# Swapping side chains in a minibinder against a flagellar basal-body/hook protein

A methionine lay in the thick of the binding site, its flexible, oily side chain reaching from a target helix toward the binder's middle helix. The target was a flagellar basal-body/hook protein C-terminal domain-containing protein from Gammaproteobacteria, and the binder was a three-helix miniprotein of 70 residues. Every structure and binding outcome described here came from computational prediction, and none was measured.

Target sequence: MALSEIKAIAAQGLDYQRVLLEAAGLNIANANKTVKPGQSVPLYHVSAQNQTFAEMVSGQDSEPQVIAEVASLKSSYSPSDPTADSHGLVWRPDIDTTQQLIDVTRANRAYEANLRIYNAASSMGKSILQLGNN

Starting binder: VSRSSHIPGVSERERREIFRHFRRKAREYAGGDPRAAARGLAAYESVWDAIAENEDARIRRLLLRKLLEA

Predicted structure:
């Protein structure tokens, strides 16, 4: 019972980190897109970031999802760029690529940590069944 | 001698008390077989070490609580 709860928490963590990686990857992929007048670029986030313990253990229908909002834009002067406007400005989403890469690194580490927890709890369950003759 | 990883927020005194509990549980499961008790304790240590790698303090505490109940 307690070990199955540990595995459930770890499995939820695996899923959350996988979705985080997806969102960060999409943002990195979009960071250098240029935006023409009337166009927008999404900025991706992960839902359900502040789950309680009860929500994690029970699977209380708060599955992590990639969600999108319209990204803020930034400009740079680059008149030789084919996408430059009439003022020589190129417009791109205001995405902090360095922060996204940090988030990818953290999510990878958290994924591996959750996987190790899951596997260790599974192995402990098997060992206890052998020891306890339960 | 403890080989267990440090978990932030768990003092050395608390860690010693927790591992005394794990040893007691492992001996209970082993029914007096010291080799089985050692394997049982190693299983607790393995989960403890994996929990220690989780960077979320709230999740670490929740996982540790469940391990103590195992």
């Amino acid at each position: 019972m307690a070990l199955s709860e540990i595995k459930a928490i770890a499995a939820q963590g695996l899923d959350y980190q996988r979705v985080l990686l997806e969102a960060a990857g999409l943002n990195i992929a979009n960071a250098n897109k240029t935006v023409k007048p009337g166009q927008s670029v999404p900025l991706y986030h992960v839902s359900a970031q502040n789950q309680t313990f009860a929500e994690m253990v029970s699977g209380q229908d708060s599955e992590p999802q990639v969600i999108a909002e319209v990204a803020s834009l930034k400009s740079s002067y680059s008149p030789s760029d084919p996408t430059a406007d009439s003022h020589g400005l190129v417009w791109r989403p205001d995405i902090d690529t360095t922060q996204q890469l940090i988030d990818v690194t953290r999510a990878n580490r958290a994924y591996e940590a959750n996987l190790r927890i899951y596997n260790a709890a599974s192995s402990m369950g098997k060992s206890i069944l052998q020891l306890g003759n339960n | 001698v403890s080989r267990s990883s440090h978990i932030p927020g768990v003092s050395e005194r608390e860690r010693r008390e927790i591992f005394r509990h794990f040893r007691r549980k492992a001996r209970e499961y082993a029914g007096g077989d010291p080799r089985a008790a050692a394997r049982g304790l190693a299983a607790y240590e393995s989960v403890w070490d994996a929990i220690a790698e989780n960077e979320d303090a709230r999740i670490r505490r929740l996982l540790l609580r469940k391990l103590l109940e195992a």

In the starting model, binder residues A43, Y44 and V47 gathered around that methionine, M124. The binder's helix 3 lay against the target's E5, I6, I9 and F53, while helix 1 reached the target's I128 and L131. Each trial made one swap in the baseline, meaning the best design up to that point, and was compared with it.

## Trial 1: R39V

R39V replaced an arginine in binder helix 2 that had no lasting contact with the target. With this swap, affinity was predicted to increase, and V39 entered the baseline. The valine only grazed the target's S127, too little contact to explain the gain.

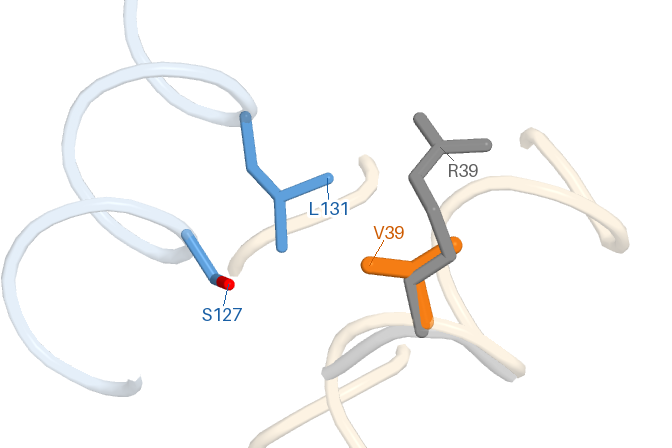
R39V near target S127 and L131, with the old side chain in gray, the new one in orange and target residues in blue. Only one of the repeated predictions is pictured each time, with dashes for its possible hydrogen bonds; only those that persist from model to model count as bonds in the text.

## Trial 2: E53T

Farther along helix 2, the binder's E53 rested against the target's R116 and formed a salt bridge with it. The E53T variant, modelled in complex with the target, was seemingly a stronger binder and became the baseline. Threonine gave up the bridge and only brushed target A113 and R116. Salt bridges can cost as much in lost hydration as they return, which may be why this one was dispensable, but the contacts did not explain the improvement.

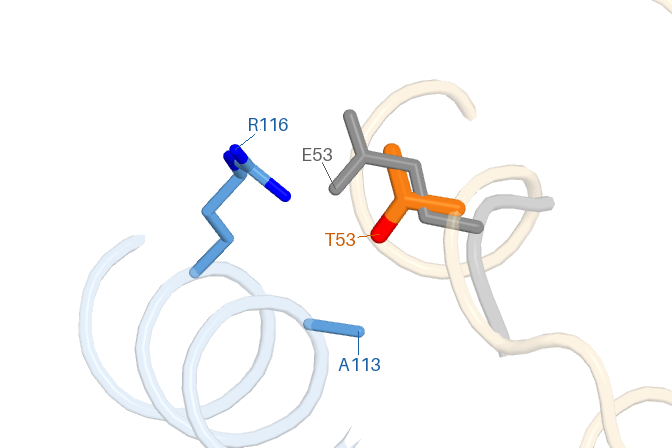
E53T beside target A113 and R116.

## Trial 3: R58M

In the baseline, R58 of binder helix 3 leaned on the target's F53. For R58M, predicted binding was about steady, so arginine stayed. Methionine met the same ring, suggesting that the nonpolar stretch of either side chain could supply this contact.

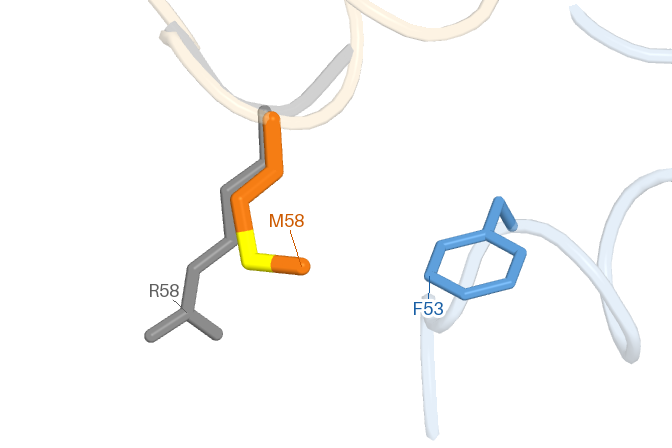
R58M next to target F53.

## Trial 4: L62Y

L62Y put an aromatic ring in binder helix 3, where leucine touched the target's I9 and V57. Affinity was expected to decrease, and the swap was dropped. Tyrosine lay against target F53 and V57 but no longer I9. Elsewhere, binder Y29 gained target L131, while binder E55 lost its salt bridge to target R109 and binder L67 lost target I6. The larger, hydroxyl-bearing side chain may have disturbed the surrounding fit.

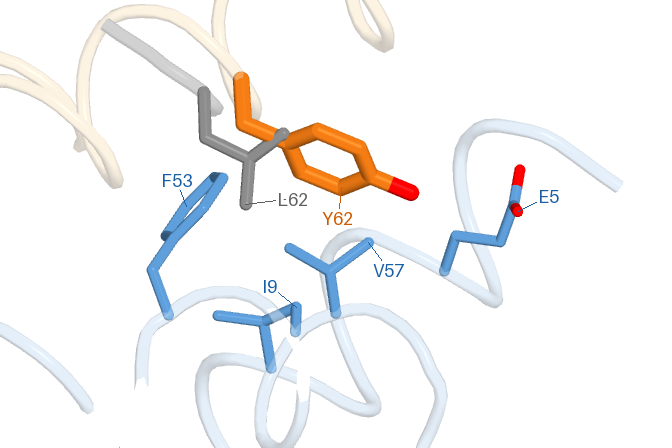
L62Y among target E5, I9, F53 and V57.

## Trial 5: L62D

The same binder leucine, beside target I9 and V57, was changed to aspartate. In the model, L62D appeared to be a far weaker binder, and leucine remained. The variant could not be placed reliably on the target. A likely cause was the cost of stripping water from a charged group among hydrophobic neighbours.

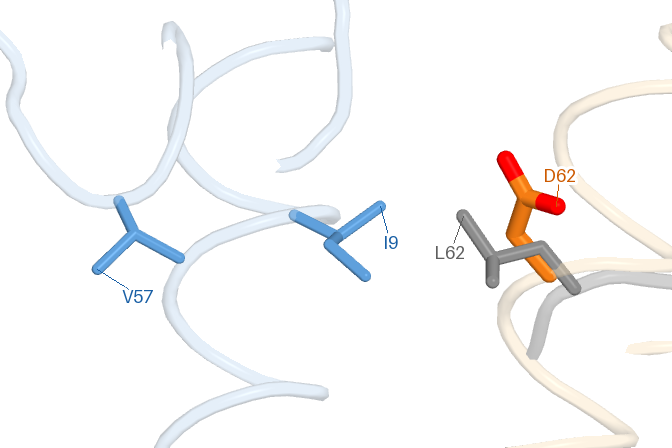
L62D with target I9 and V57.

## Trial 6: L67F

L67, in binder helix 3, spanned the target's I6 and M124. For L67F, computed binding was much lower, and the baseline stood. Phenylalanine touched target M1 and I6, and the binder shifted. New contacts formed, including binder Y29 with target M124, but binder Y44 and V47 both left that methionine, and binder K66 no longer lay against target E5. The rigid ring probably could not fit without displacing the central contacts.

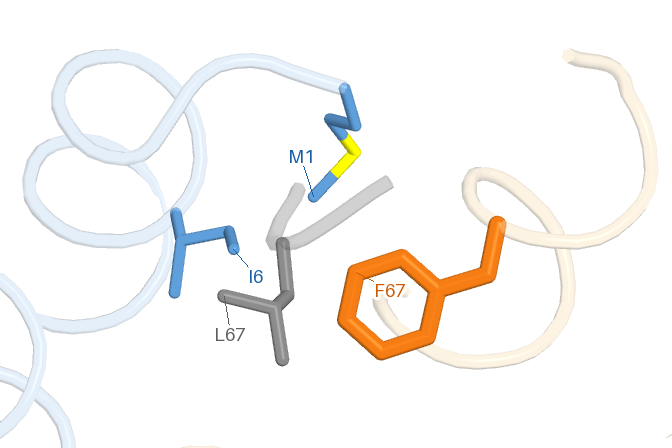
L67F with target M1 and I6, the old binder laid onto the new pose.

## Trial 7: L63M

The binder's L63, also in helix 3, nestled among target I6, I9 and I117. With L63M, affinity was predicted to fall, so leucine was retained. Methionine kept target I9 and I117 and reached A10, but lost I6. Its unbranched chain seemed to match the shape of this pocket less well, despite being hydrophobic too.

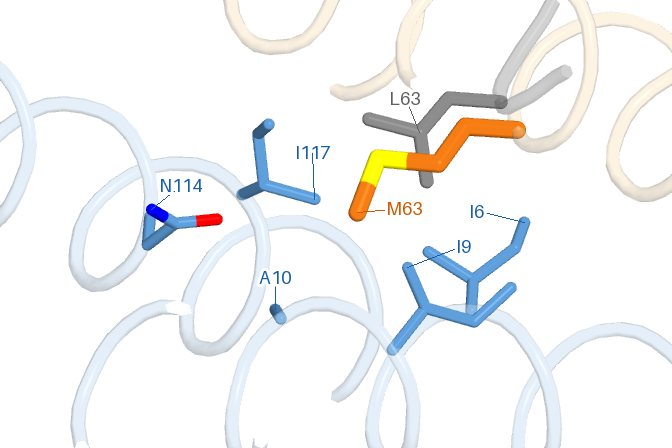
L63M among target I6, I9, A10, N114 and I117.

## Trial 8: L62I

L62I moved the branch point of the binder side chain that touched target I9 and V57. The modelled variant was seemingly no different as a binder and was not adopted. Isoleucine settled against target F53 instead. Taken with tyrosine and aspartate, this suggested that the position suited a medium-sized aliphatic residue, with some freedom of shape.

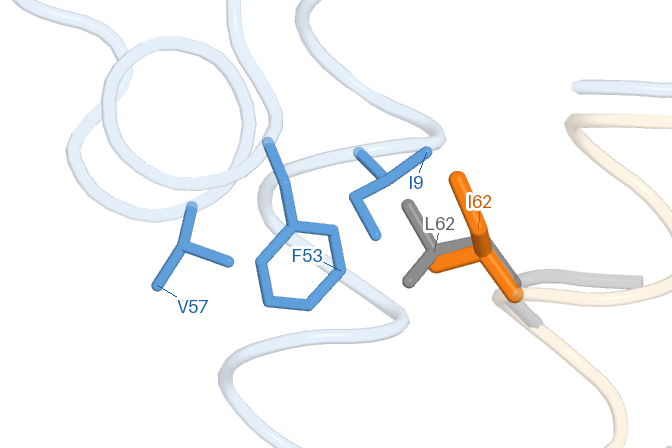
L62I beside target I9, F53 and V57.

## Trial 9: G31H

G31 sat in the loop after binder helix 1, without a persistent target contact. For G31H, predicted binding was essentially unchanged, and glycine stayed. Histidine skimmed the target's L131, while binder L62 lost target V57. Such a glancing contact probably added little.

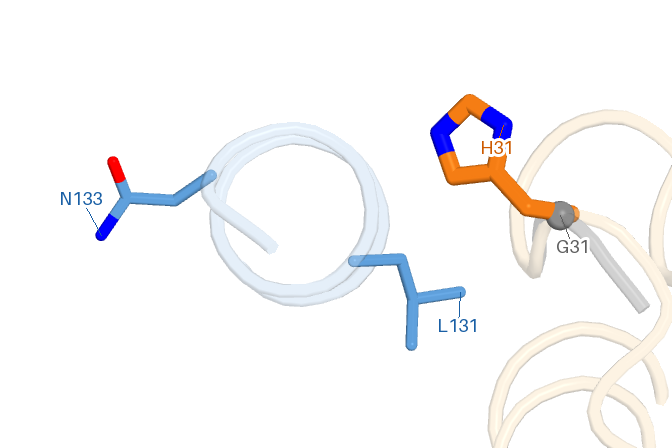
G31H near target L131 and N133.

## Trial 10: A50Y

A50Y enlarged an alanine of binder helix 2 that was tucked against target R116 and I117. Affinity was expected to drop sharply, and the swap was set aside. No dependable bound arrangement emerged. A space that suited a methyl group plausibly had no room for a tyrosine ring.

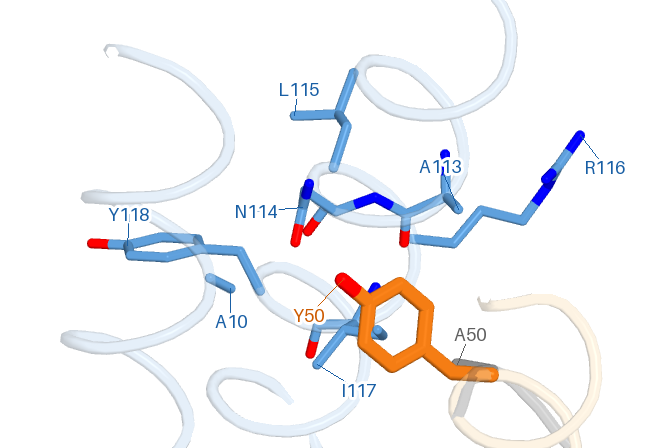
A50Y laid onto the earlier design's pose, with target residues including A113, R116 and I117.

## Trial 11: L63F

Phenylalanine took the place of binder L63, between target I6, I9 and I117. Modelled with the target, L63F looked like a weaker binder and was not kept. The ring preserved those contacts and added target A10, and binder I51 closed in on target I117, but binder L67 lost target I6. As with methionine, the likely problem was shape, for which extra contacts did not compensate.

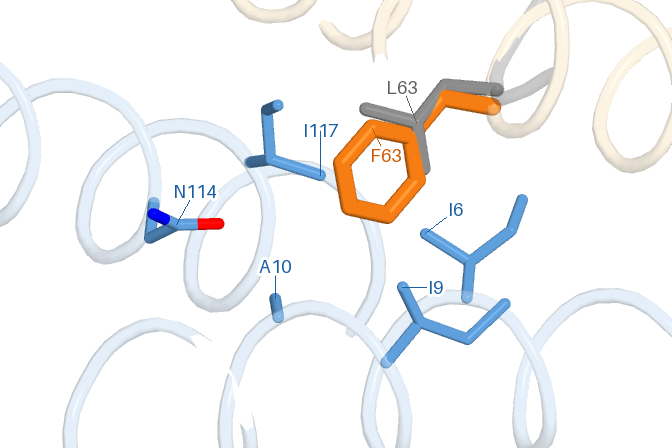
L63F among target I6, I9, A10, N114 and I117.

## Trial 12: Y44R

The ring of Y44, in binder helix 2, lay against the target's M124. For Y44R, computed binding was lower, so tyrosine remained. Arginine still reached M124, and binder A36 gained target L131, but binder L67 lost target I6. Aromatic rings pair well with methionine, and a flexible, charged chain was probably a poorer partner.

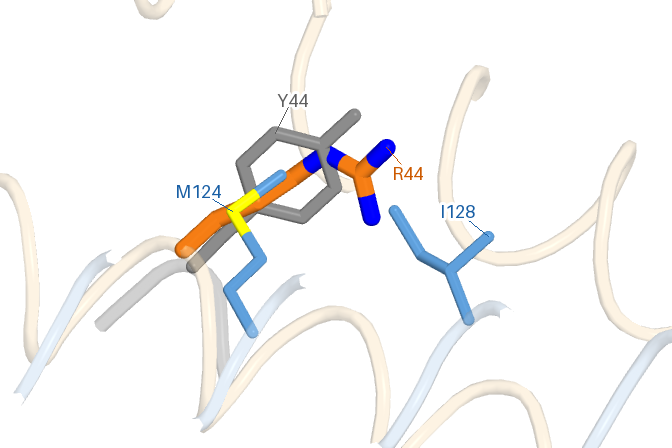
Y44R beside target M124 and I128.

## Trial 13: V47S

One helical turn along, binder V47 contacted target A120 and M124. With V47S, affinity was predicted to decrease greatly, and valine was kept. The prediction gave no trustworthy placement for the binder. Serine is smaller and polar, so it presumably left hydrophobic surface uncovered while offering a hydroxyl with no good partner.

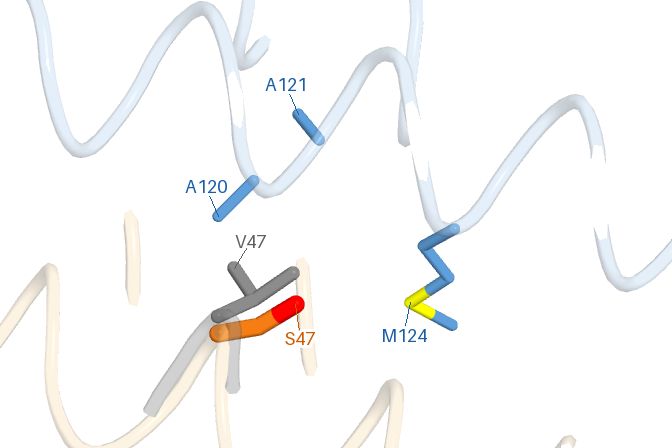
V47S laid onto the earlier design's pose, with target A120, A121 and M124.

## Trial 14: N54Q

N54, in the loop between binder helices 2 and 3, made only faint contact with target A113, N114 and I117. The modelled N54Q variant appeared to bind more strongly and became the baseline, which already carried V39 and T53. Glutamine formed a hydrogen bond with target N114. Binder Y29 also gained target L131, while binder L62 lost target V57. The extra methylene probably brought the amide within reach of its partner.

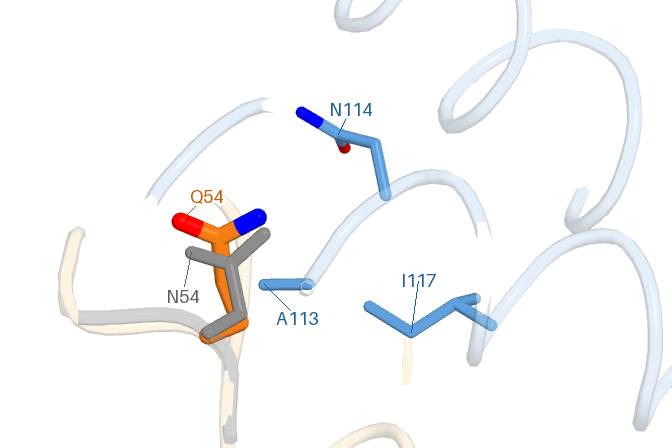
N54Q with target A113, N114 and I117.

## Trial 15: I51P

I51, in binder helix 2, lightly touched the target's I117. For I51P, predicted binding was far lower, and the baseline held. The binder's position on the target became uncertain. Proline lacks the backbone amide hydrogen that a helix relies on, so it may have distorted the segment carrying binder V47 and A50.

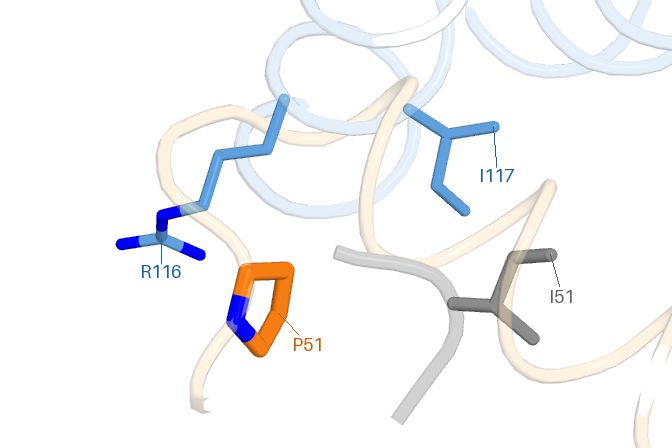
I51P laid onto the earlier design's pose, with target R116 and I117.

## Trial 16: Y29M

Y29M replaced the tyrosine of binder helix 1 that lay across target I128 and L131. Affinity was expected to stay about where it was, and tyrosine was retained. Methionine held on to I128 but not L131, suggesting that the latter contact contributed little.

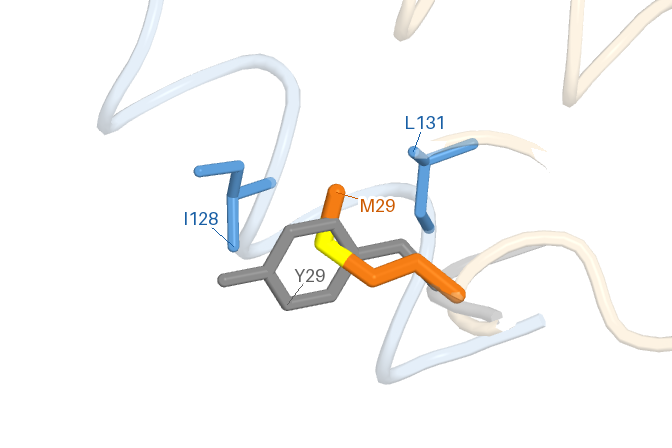
Y29M beside target I128 and L131.

## Trial 17: A50Y

A50Y was tried again, now with Q54 in the baseline and the alanine still against target R116 and I117. The modelled variant seemed a much weaker binder and was discarded. Once more it had no reliable placement, so the nearby loop swap had apparently made no room for the ring.

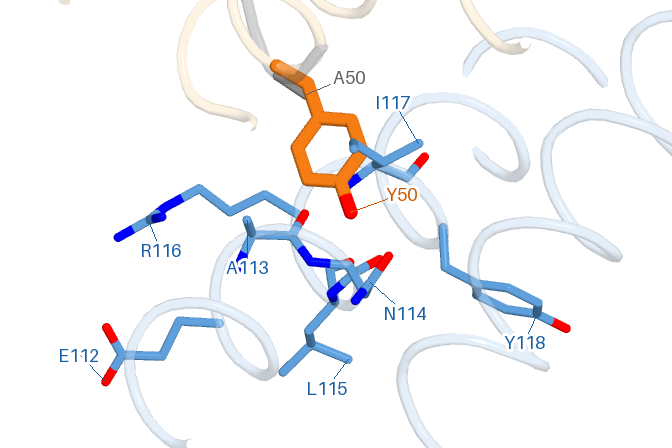
A50Y laid onto the earlier design's pose, with target residues including E112, R116 and I117.

## Trial 18: A50R

Arginine next replaced binder A50 beside target R116 and I117. For A50R, computed binding was much lower, and alanine stayed. No convincing complex was predicted. Crowding was again the likely cause, perhaps compounded by repulsion from the target's positively charged R116.

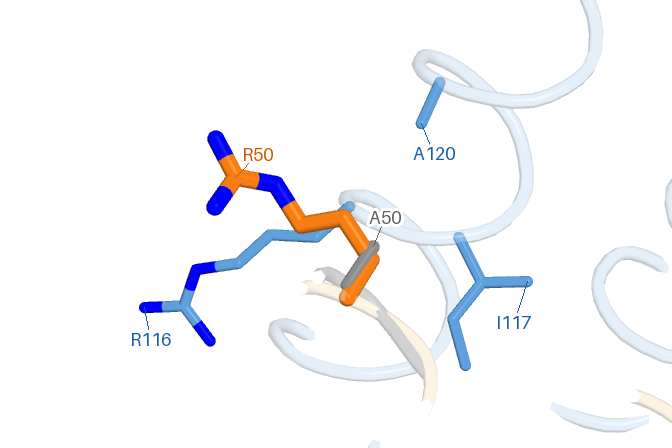
A50R laid onto the earlier design's pose, with target R116, I117 and A120.

## Trial 19: A50Q

A50Q put an uncharged amide where the binder's alanine met target R116 and I117. With this swap, affinity was predicted to decrease, though less than with tyrosine or arginine, and the baseline was unchanged. Glutamine kept those contacts, reached target A120 and hydrogen-bonded to R116. Being smaller than the other replacements, it was probably easier to accommodate, yet its bulk seemed to cost more than the hydrogen bond returned.

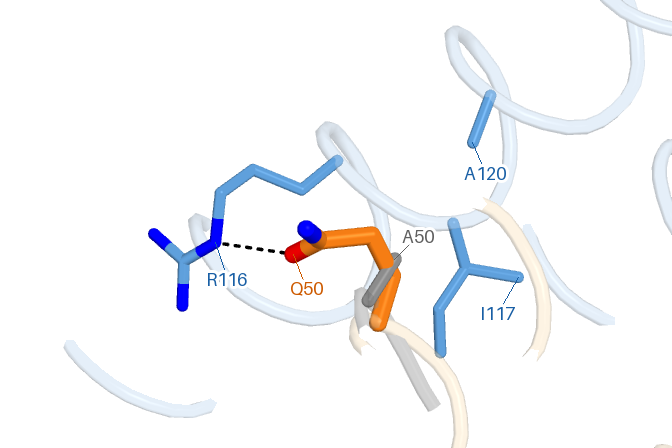
A50Q with target R116, I117 and A120.

## The resulting design: R39V/E53T/N54Q

The best design of the series carried R39V/E53T/N54Q. It ranked far above the start in predicted binding, and its interface was modelled with confidence.

Final binder: VSRSSHIPGVSERERREIFRHFRRKAREYAGGDPRAAAVGLAAYESVWDAIATQEDARIRRLLLRKLLEA

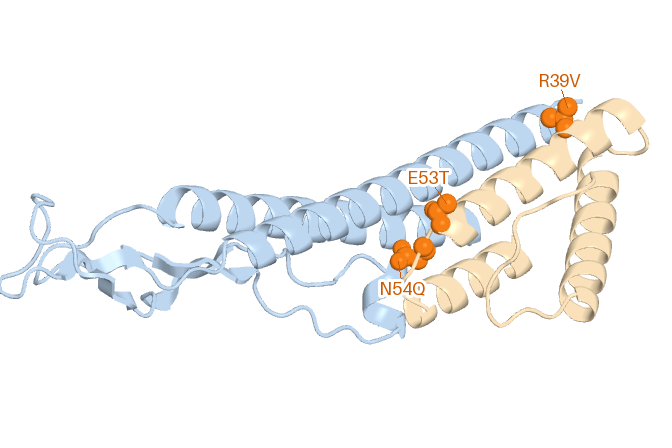
The whole final complex, with the target in pale blue, the binder in pale orange and the R39V/E53T/N54Q side chains as orange spheres.

## What this target wants from a binder

The predictions favored a closely fitted hydrophobic face on binder helices 2 and 3. On helix 2, that meant aromatic Y44 and nonpolar V47 against target M124, and a small alanine at position 50 against target R116 and I117. On helix 3, leucine was preferred at 63, among target I6, I9 and I117, and at 67, between target I6 and M124. Binder position 62 accepted leucine or isoleucine, while 29 and 58 tolerated methionine.

Around that face, the models favored binder valine at 39 and threonine at 53 over the charged originals, and glutamine at 54, within hydrogen-bonding reach of target N114. Salt bridges from binder E55 to target R109 and from binder K66 to target E5 were present, though neither was tested directly.

The predictions argued against enlarging binder A50, placing aromatic rings at 62, 63 or 67, or using methionine at 63. They also disfavored charge at 44 or 62, a small polar residue at 47, and proline at 51 within the helix.